# Substitutions in an antibody Fv against a Hungatella PadR family regulator

A tyrosine, flanked by a tryptophan on a strand of the target, lies where the heavy and light chains of this antibody Fv both reach their site. The target is a PadR family transcriptional regulator from Hungatella, possibly a single domain of it.

Target sequence: MKYNKELLKGTTPMLVLTLLSTKDMYGYEIIKKMEEISNYSLSVKQGSLYPILHNLEEDGCLVAYWEETNSDRKKKFYHITDLGLKKLDYLINEWNHYSESIYSVINRKKIYD

Starting Fv: VH: QVQLQESGAELVRPGASVKLSCKASGYTYTGSSSNWVKQRPGQGLEWIGNIKIDDGKTNYNQKFKDKATLTVDKSSNTAYIQLSSPTSEDSAVYYCTRKQGAGTYWGQGTTLTVSA VL: DIQLTQSPALMSASPGEKVTMTCSASSSVSDVYWYQQKPRSSPKPWIYLAKLLTSGVPARFSGSGSGTSYSLTISSMEAEDAATYYCQQLYSYPYTFGGGTKLELK

The predicted pose of the binder on its target:
Amino acid sequence: MKYNKELLKGTTPMLVLTLLSTKDMYGYEIIKKMEEISNYSLSVKQGSLYPILHNLEEDGCLVAYWEETNSDRKKKFYHITDLGLKKLDYLINEWNHYSESIYSVINRKKIYD
Amino acid sequence: QVQLQESGAELVRPGASVKLSCKASGYTYTGSSSNWVKQRPGQGLEWIGNIKIDDGKTNYNQKFKDKATLTVDKSSNTAYIQLSSPTSEDSAVYYCTRKQGAGTYWGQGTTLTVSA
Amino acid sequence: DIQLTQSPALMSASPGEKVTMTCSASSSVSDVYWYQQKPRSSPKPWIYLAKLLTSGVPARFSGSGSGTSYSLTISSMEAEDAATYYCQQLYSYPYTFGGGTKLELK
């Protein structure tokens, strides 16, 4: 199933922070992991991801660092900060509340009770 | 959080190969590596090398490439260092460490004594 | 190999004094890591990514620096801070350590 791109765009910061809460990753690794976990139903282009990473870094939610890998090439990894974890918690809570509100309308839950 | 349990102290004669172990427990993730660090009595820390837990690929400090052999048993989450042809210069505490992203975790250390 | 030079090798401080020690890299690194080691104990992660405190480290500690020059600062020395502090770079292999700064209570 392919999702509306505006829905994906609005949730991508939350998904990125979620992935980075499990381990530090470099940009391409974030893309691959998001695809794998979603059974390839979510796809984020590099051109869309890197501006989001940059904004999260400027906001203090991520710290970037360079490190040599097994391939002997240095990669730019992202580490979620305590501030980033707080933002993630906020975004998840907002999403849960929002999605419950949406479901109440879609399911026509007890309008007249 | 990961906890590292190293094997017990060893007393060996010169030339008798020795293998030290480091078992990890707790949360470990893809891309983590086991590192080994040497500290001689009253001296500083030397990085020996590392091994990636997932695929067994190794990186050695050139100083130790002919002394140390790093291996891993992925199923038991245990890393090993084998020291070939030990001499008195190899008497030290050997620490295993785990690197997971920016985080590092340290074992309690294993004392190796190479007797005359 | 990237050499890390720690300065001073030995220093003393009285309770309440501000303490600053340095770690200088022979070429630019992304960050350094700091470890505290007391006698007969393993090194403990103390500061990572140059400036982030490991959980449980007192707020009087801070780290700073970039490129080739890094420092660890204790805003107000306490007796329990007497230890040897090591820096390490995890930027490129081999992952070298500095020679250490021994901090004593005066």

Every structure and binding outcome described here is computed rather than measured. Binder residues are labelled heavy or light and numbered sequentially along each chain, not by an antibody scheme.

Initially, heavy A102, light S30 and light L49 surround that tyrosine, target Y65, while light S30 and light Y91 meet target W66. Heavy K99 forms a salt bridge with target E67.

## Step 1: heavy T to V at position 30 and G to I at position 31

Together, these CDR-H1 substitutions are predicted to destabilize the complex greatly. Beforehand, heavy T30 hydrogen-bonds through its backbone to target K23, and heavy G31 has no persistent contact. The variant cannot be placed reliably on the target. The loop may need the threonine hydroxyl or the flexibility of glycine, and the starting design is kept.

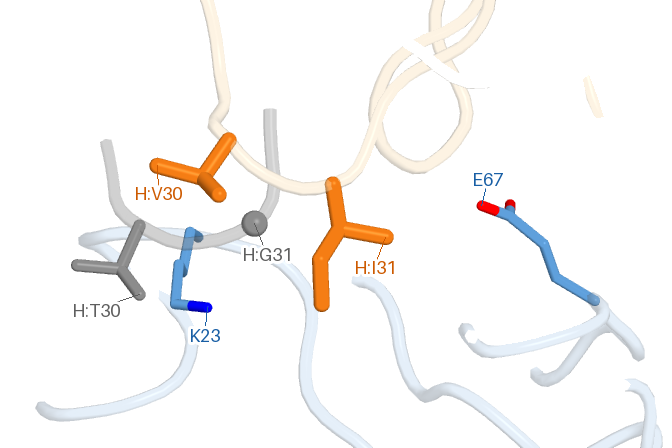
Heavy T to V at position 30 and G to I at position 31 near target K23 and E67, with old side chains gray, new ones orange and target residues blue. The close-ups each come from a single predicted structure, whose polar contacts are dashed; only those that persist from model to model count as bonds in the text.

## Step 2: light Y to S at position 48 and Y to H at position 91

This variant's predicted binding is far weaker than that of the starting design. Light Y48, in the framework, rests against target H79. Light Y91, in CDR-L3, lies against target W66 and K74 and shares a backbone hydrogen bond with target E68. With both side chains smaller, no dependable binding arrangement emerges. Lost aromatic surface at either position could be responsible, and both tyrosines stay.

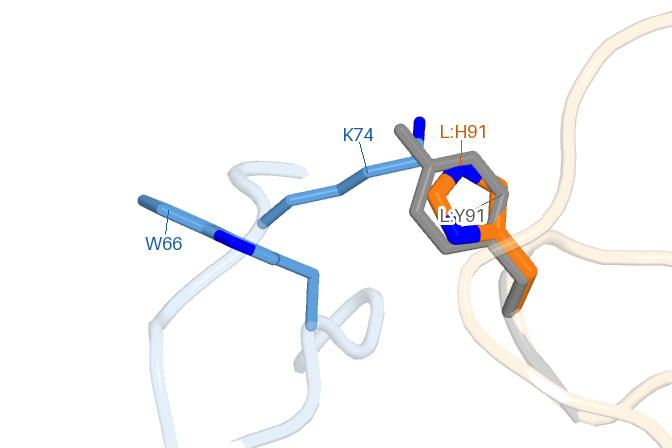
Light Y to H at position 91, laid onto the earlier design's pose, with target W66 and K74.

## Step 3: light Y to T at position 93 and Y to F at position 95

If these CDR-L3 substitutions are introduced, binding is expected to weaken. Light T93 keeps the backbone hydrogen bond to target E68 but loses the tyrosine's packing there. Light Y95 grazes target E67 and E68, whereas phenylalanine makes no lasting contact. Heavy K52, K57 and N59 also lose hold of target N70, suggesting a disturbance that spreads across both chains. The pair is dropped.

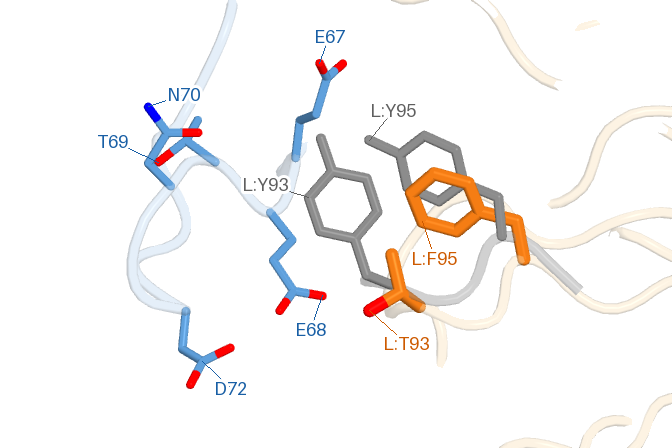
Light Y to T at position 93 and Y to F at position 95, with target E67, E68, T69, N70 and D72.

## Step 4: light S to D at position 30 and D to N at position 31

In this CDR-L1 variant, predicted recognition of the target improves over the starting design. Light D30, like the serine, sits against target Y65 and W66 and hydrogen-bonds to the latter's backbone. Light D31 brushes target A64 and Y65, and its replacement brushes only Y65.

The larger changes lie elsewhere. Light Y48 gains a hydrogen bond to target H79, and light L52 settles against target V63 and T81. Heavy T30 loses its bond to target K23, and heavy K52 and K57 leave target N70. Moving the negative charge by one position may shift how the Fv sits. Both substitutions are carried forward.

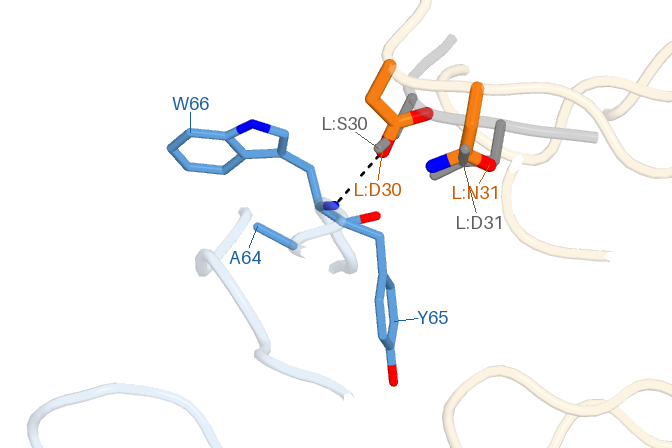
Light S to D at position 30 and D to N at position 31, with target A64, Y65 and W66.

## Step 5: light L to I at position 49

This CDR-L2 substitution strongly destabilizes the modelled complex relative to the best design so far. Leucine and isoleucine both contact target V63, Y65 and H79, so the contacts do not explain the result. Branching nearer the backbone may fit this surface less well. Leucine is retained.

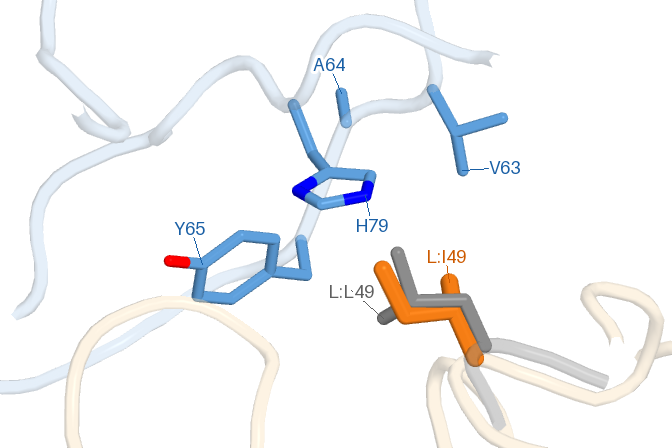
Light L to I at position 49, with target V63, A64, Y65 and H79.

## Step 6: heavy Y to G at position 29 and light L to F at position 90

Computed binding for this variant is about on par with that of the best design so far. Heavy Y29 leans on target K23 and light L90 skims target W66, but neither replacement holds a steady contact. These interactions may be dispensable here, or the substitutions may offset each other. Neither is adopted.

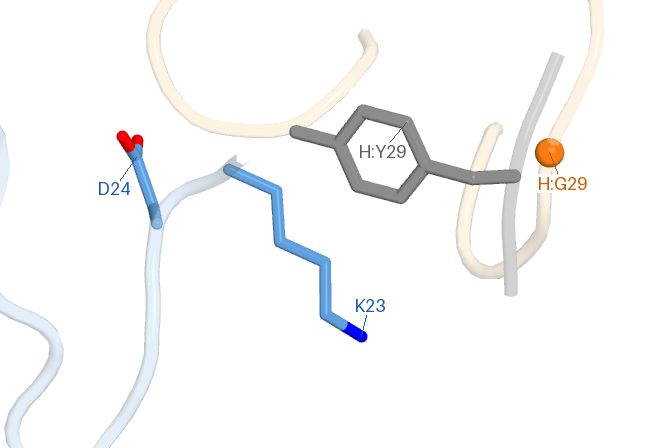
Heavy Y to G at position 29, with target K23 and D24.

## Step 7: light L to M at position 49

If methionine is introduced here, binding is predicted to weaken sharply. Light L49 fits against target V63, Y65 and H79, whereas the variant has no trustworthy placement. Methionine is also hydrophobic, but longer and more flexible. Taken with the isoleucine result, this suggests that the patch selects for leucine's shape, and leucine stays.

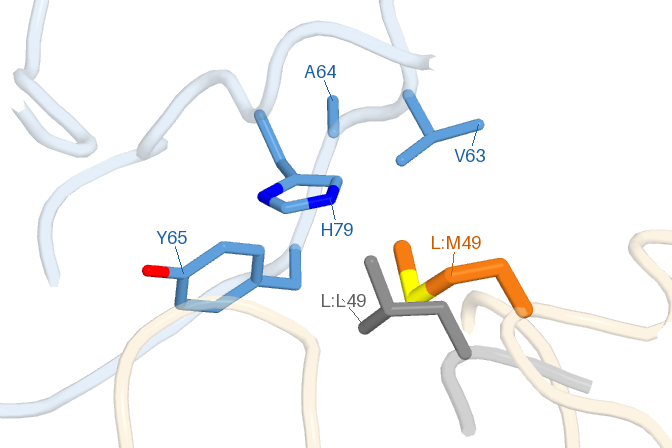
Light L to M at position 49, with target V63, A64, Y65 and H79.

## Step 8: heavy Y to F at position 29 and light Y to D at position 91

In this variant, modelled recognition is far poorer than in the best design so far. There, heavy Y29 contacts target K23, while light Y91 lies against target W66 and makes a backbone hydrogen bond to target K74. The variant's position on the target is uncertain. Exchanging a ring for a small acid beside tryptophan is a plausible cause, although its effect is not isolated. The pair is discarded.

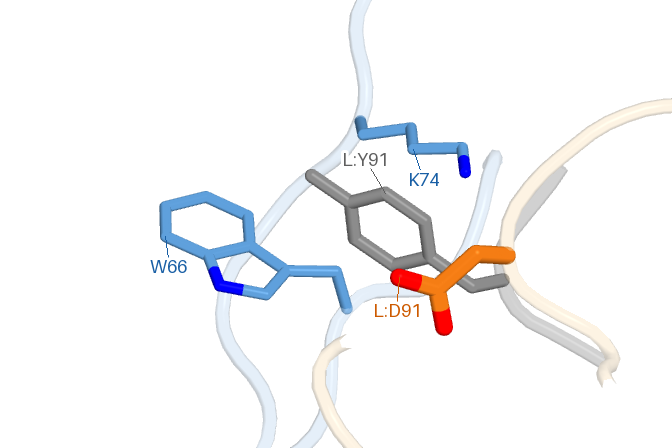
Light Y to D at position 91, with target W66 and K74.

## Step 9: light D to T at position 30

The predicted outcome of this substitution is a much less stable complex. Light D30 contacts target Y65 and W66 and hydrogen-bonds to the W66 backbone, while the threonine variant yields no reliable arrangement. Threonine removes the charge and adds a branch beside the backbone, either of which could spoil the fit. Aspartate is kept.

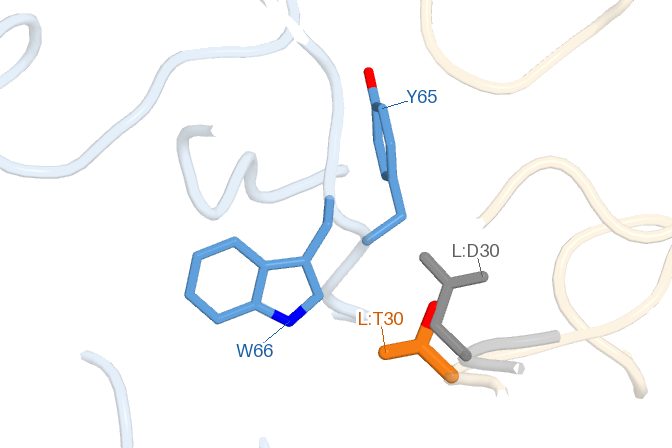
Light D to T at position 30, with target Y65 and W66.

## Step 10: heavy G to I at position 103

This CDR-H3 variant's predicted binding is stronger than that of the best design so far. Glycine has no consistent target contact, whereas isoleucine reaches target H79, already contacted by light Y48 and L49. The added hydrophobic side chain probably encloses the histidine ring more fully. The substitution is carried forward.

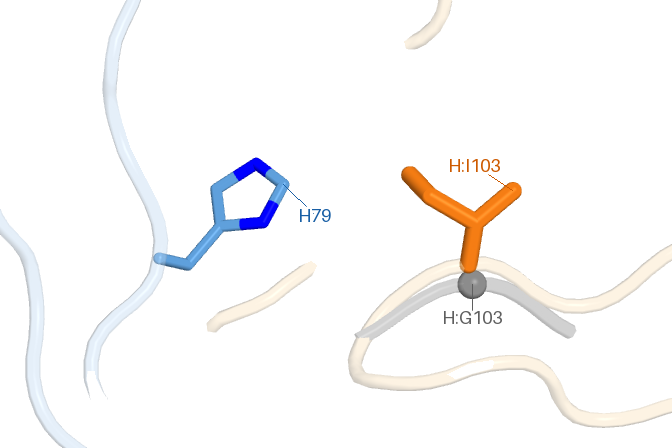
Heavy G to I at position 103, with target H79.

## Step 11: light D to S at position 30

If serine is restored here, binding is expected to weaken greatly. It still meets target W66 but loses the hydrogen bond to that backbone and the contact with target Y65. Heavy K52 also loses its bond to the target E68 backbone. New hydrogen bonds, from heavy K57 to the target N70 backbone and from light S92 to target K74, apparently do not compensate.

Serine does make the missing Y65 and W66 contacts in the starting design, where light D31 is its neighbour. The loop may therefore need an aspartate at one of these two positions, which also fits the threonine result. Light D30 remains.

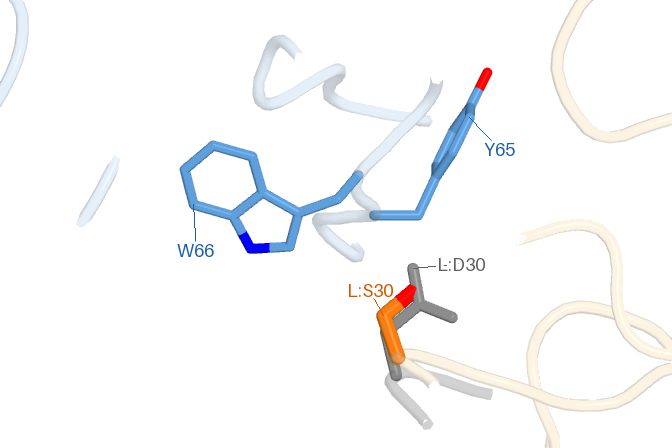
Light D to S at position 30, with target Y65 and W66.

## Step 12: heavy A to P at position 102 and light Y to N at position 91

In this variant, computed recognition falls far below that of the best design so far. Heavy A102 makes backbone hydrogen bonds to target D24 and Y65 and nestles against target Y65 and H79, while light Y91 engages target W66 and K74. The variant cannot be positioned with confidence. Proline removes a backbone hydrogen-bond donor and constrains the loop, and asparagine removes a ring, so either could be responsible. Neither is kept.

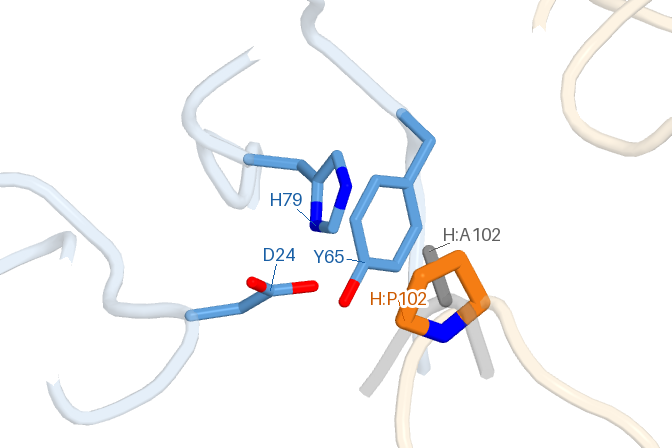
Heavy A to P at position 102, with target D24, Y65 and H79.

## Step 13: light L to Q at position 52

This CDR-L2 substitution is predicted to destabilize the complex severely. Leucine sits against target V63 and T81, which glutamine only grazes. A polar amide seems a poor partner for the methyl groups of valine and threonine. Light L52 is retained.

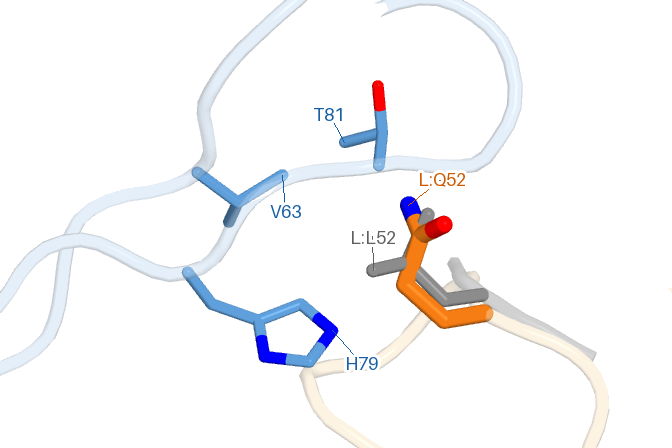
Light L to Q at position 52, with target V63, H79 and T81.

## Step 14: heavy Y to F at position 29 and light Y to D at position 91

With heavy I103 now present, this pair again gives far weaker predicted binding than the best design so far. Heavy Y29 here both contacts target K23 and hydrogen-bonds to the target D24 backbone, a bond that phenylalanine's side chain cannot make. Light Y91 still engages target W66 and K74. The variant has no well-defined placement, and the two effects remain inseparable. Both tyrosines stay.

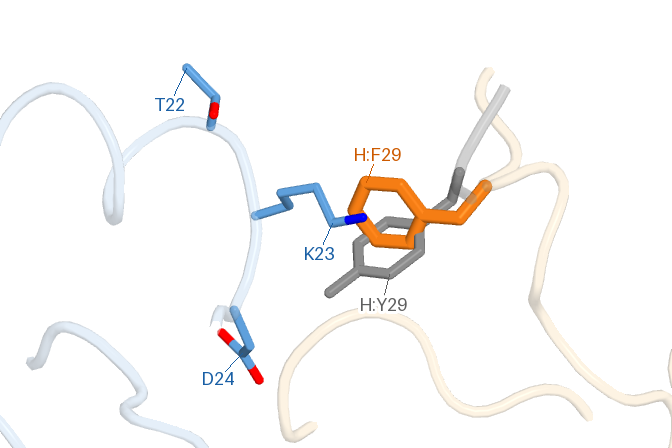
Heavy Y to F at position 29, laid onto the earlier design's pose, with target T22, K23 and D24.

## Step 15: heavy Y to D at position 29

If aspartate is introduced here, binding is predicted to weaken. The tyrosine's contacts with target K23 and D24 disappear, as do the bond from heavy K52 to the target E68 backbone and the contact of heavy I103 with target H79. Glycine is tolerated in step 6, albeit in an earlier design and with a second substitution, so losing the ring may not be the whole explanation. Repulsion from target D24 could contribute. The substitution is not adopted.

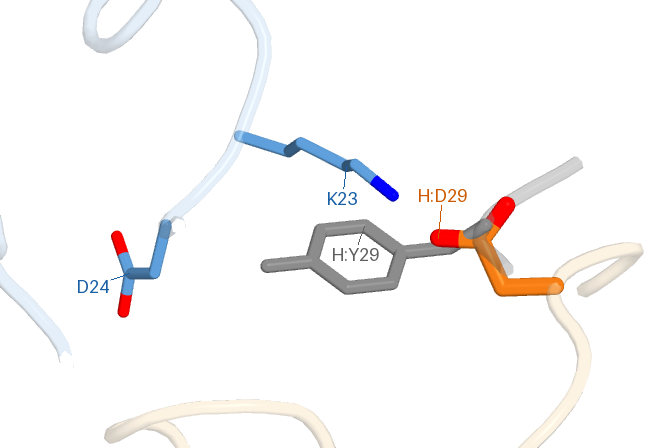
Heavy Y to D at position 29, with target K23 and D24.

## The final design

The best design overall comes from step 10. It combines light S to D at position 30, light D to N at position 31 and heavy G to I at position 103. Its predicted binding is far better than that of the starting design, and its interface is modelled with moderate confidence.

Final Fv: VH: QVQLQESGAELVRPGASVKLSCKASGYTYTGSSSNWVKQRPGQGLEWIGNIKIDDGKTNYNQKFKDKATLTVDKSSNTAYIQLSSPTSEDSAVYYCTRKQGAITYWGQGTTLTVSA VL: DIQLTQSPALMSASPGEKVTMTCSASSSVDNVYWYQQKPRSSPKPWIYLAKLLTSGVPARFSGSGSGTSYSLTISSMEAEDAATYYCQQLYSYPYTFGGGTKLELK

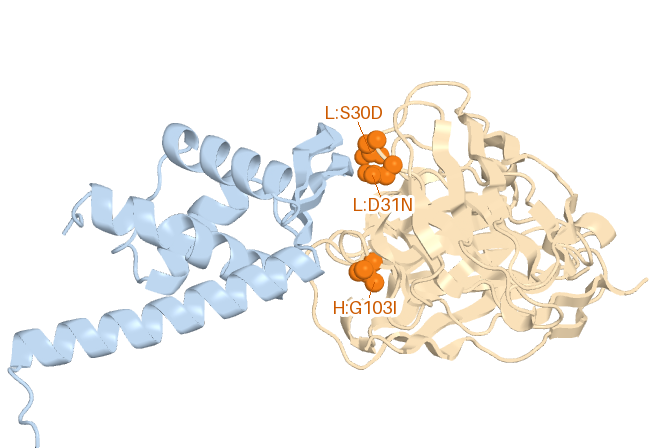
The whole final complex, with the target pale blue, the binder pale orange and side chains that differ from the start as orange spheres.

## What this target wants from a binder

The predictions favor closely fitted hydrophobic side chains over target V63, Y65, H79 and T81: leucine at light positions 49 and 52, and isoleucine at heavy position 103. Beside target Y65 and W66, they favor aspartate at light position 30, at least when light N31 follows it.

Tyrosines at light positions 48, 91 and 93, and a small residue with an available backbone donor at heavy position 102, also appear useful, although that evidence comes only from paired substitutions. Around this core, heavy Y29 and T30 hold the stretch at target K23 and D24. Heavy K52 bonds to the target E68 backbone, and heavy K57 and K99 form salt bridges with target D72 and E67, respectively, though these lysines are not tested by substitution.

The predictions disfavor isoleucine or methionine at light position 49, glutamine at light position 52, serine or threonine at light position 30 next to light N31, and aspartate at heavy position 29. Every pair that replaces light Y91 also fares much worse, so that ring is best left against target W66.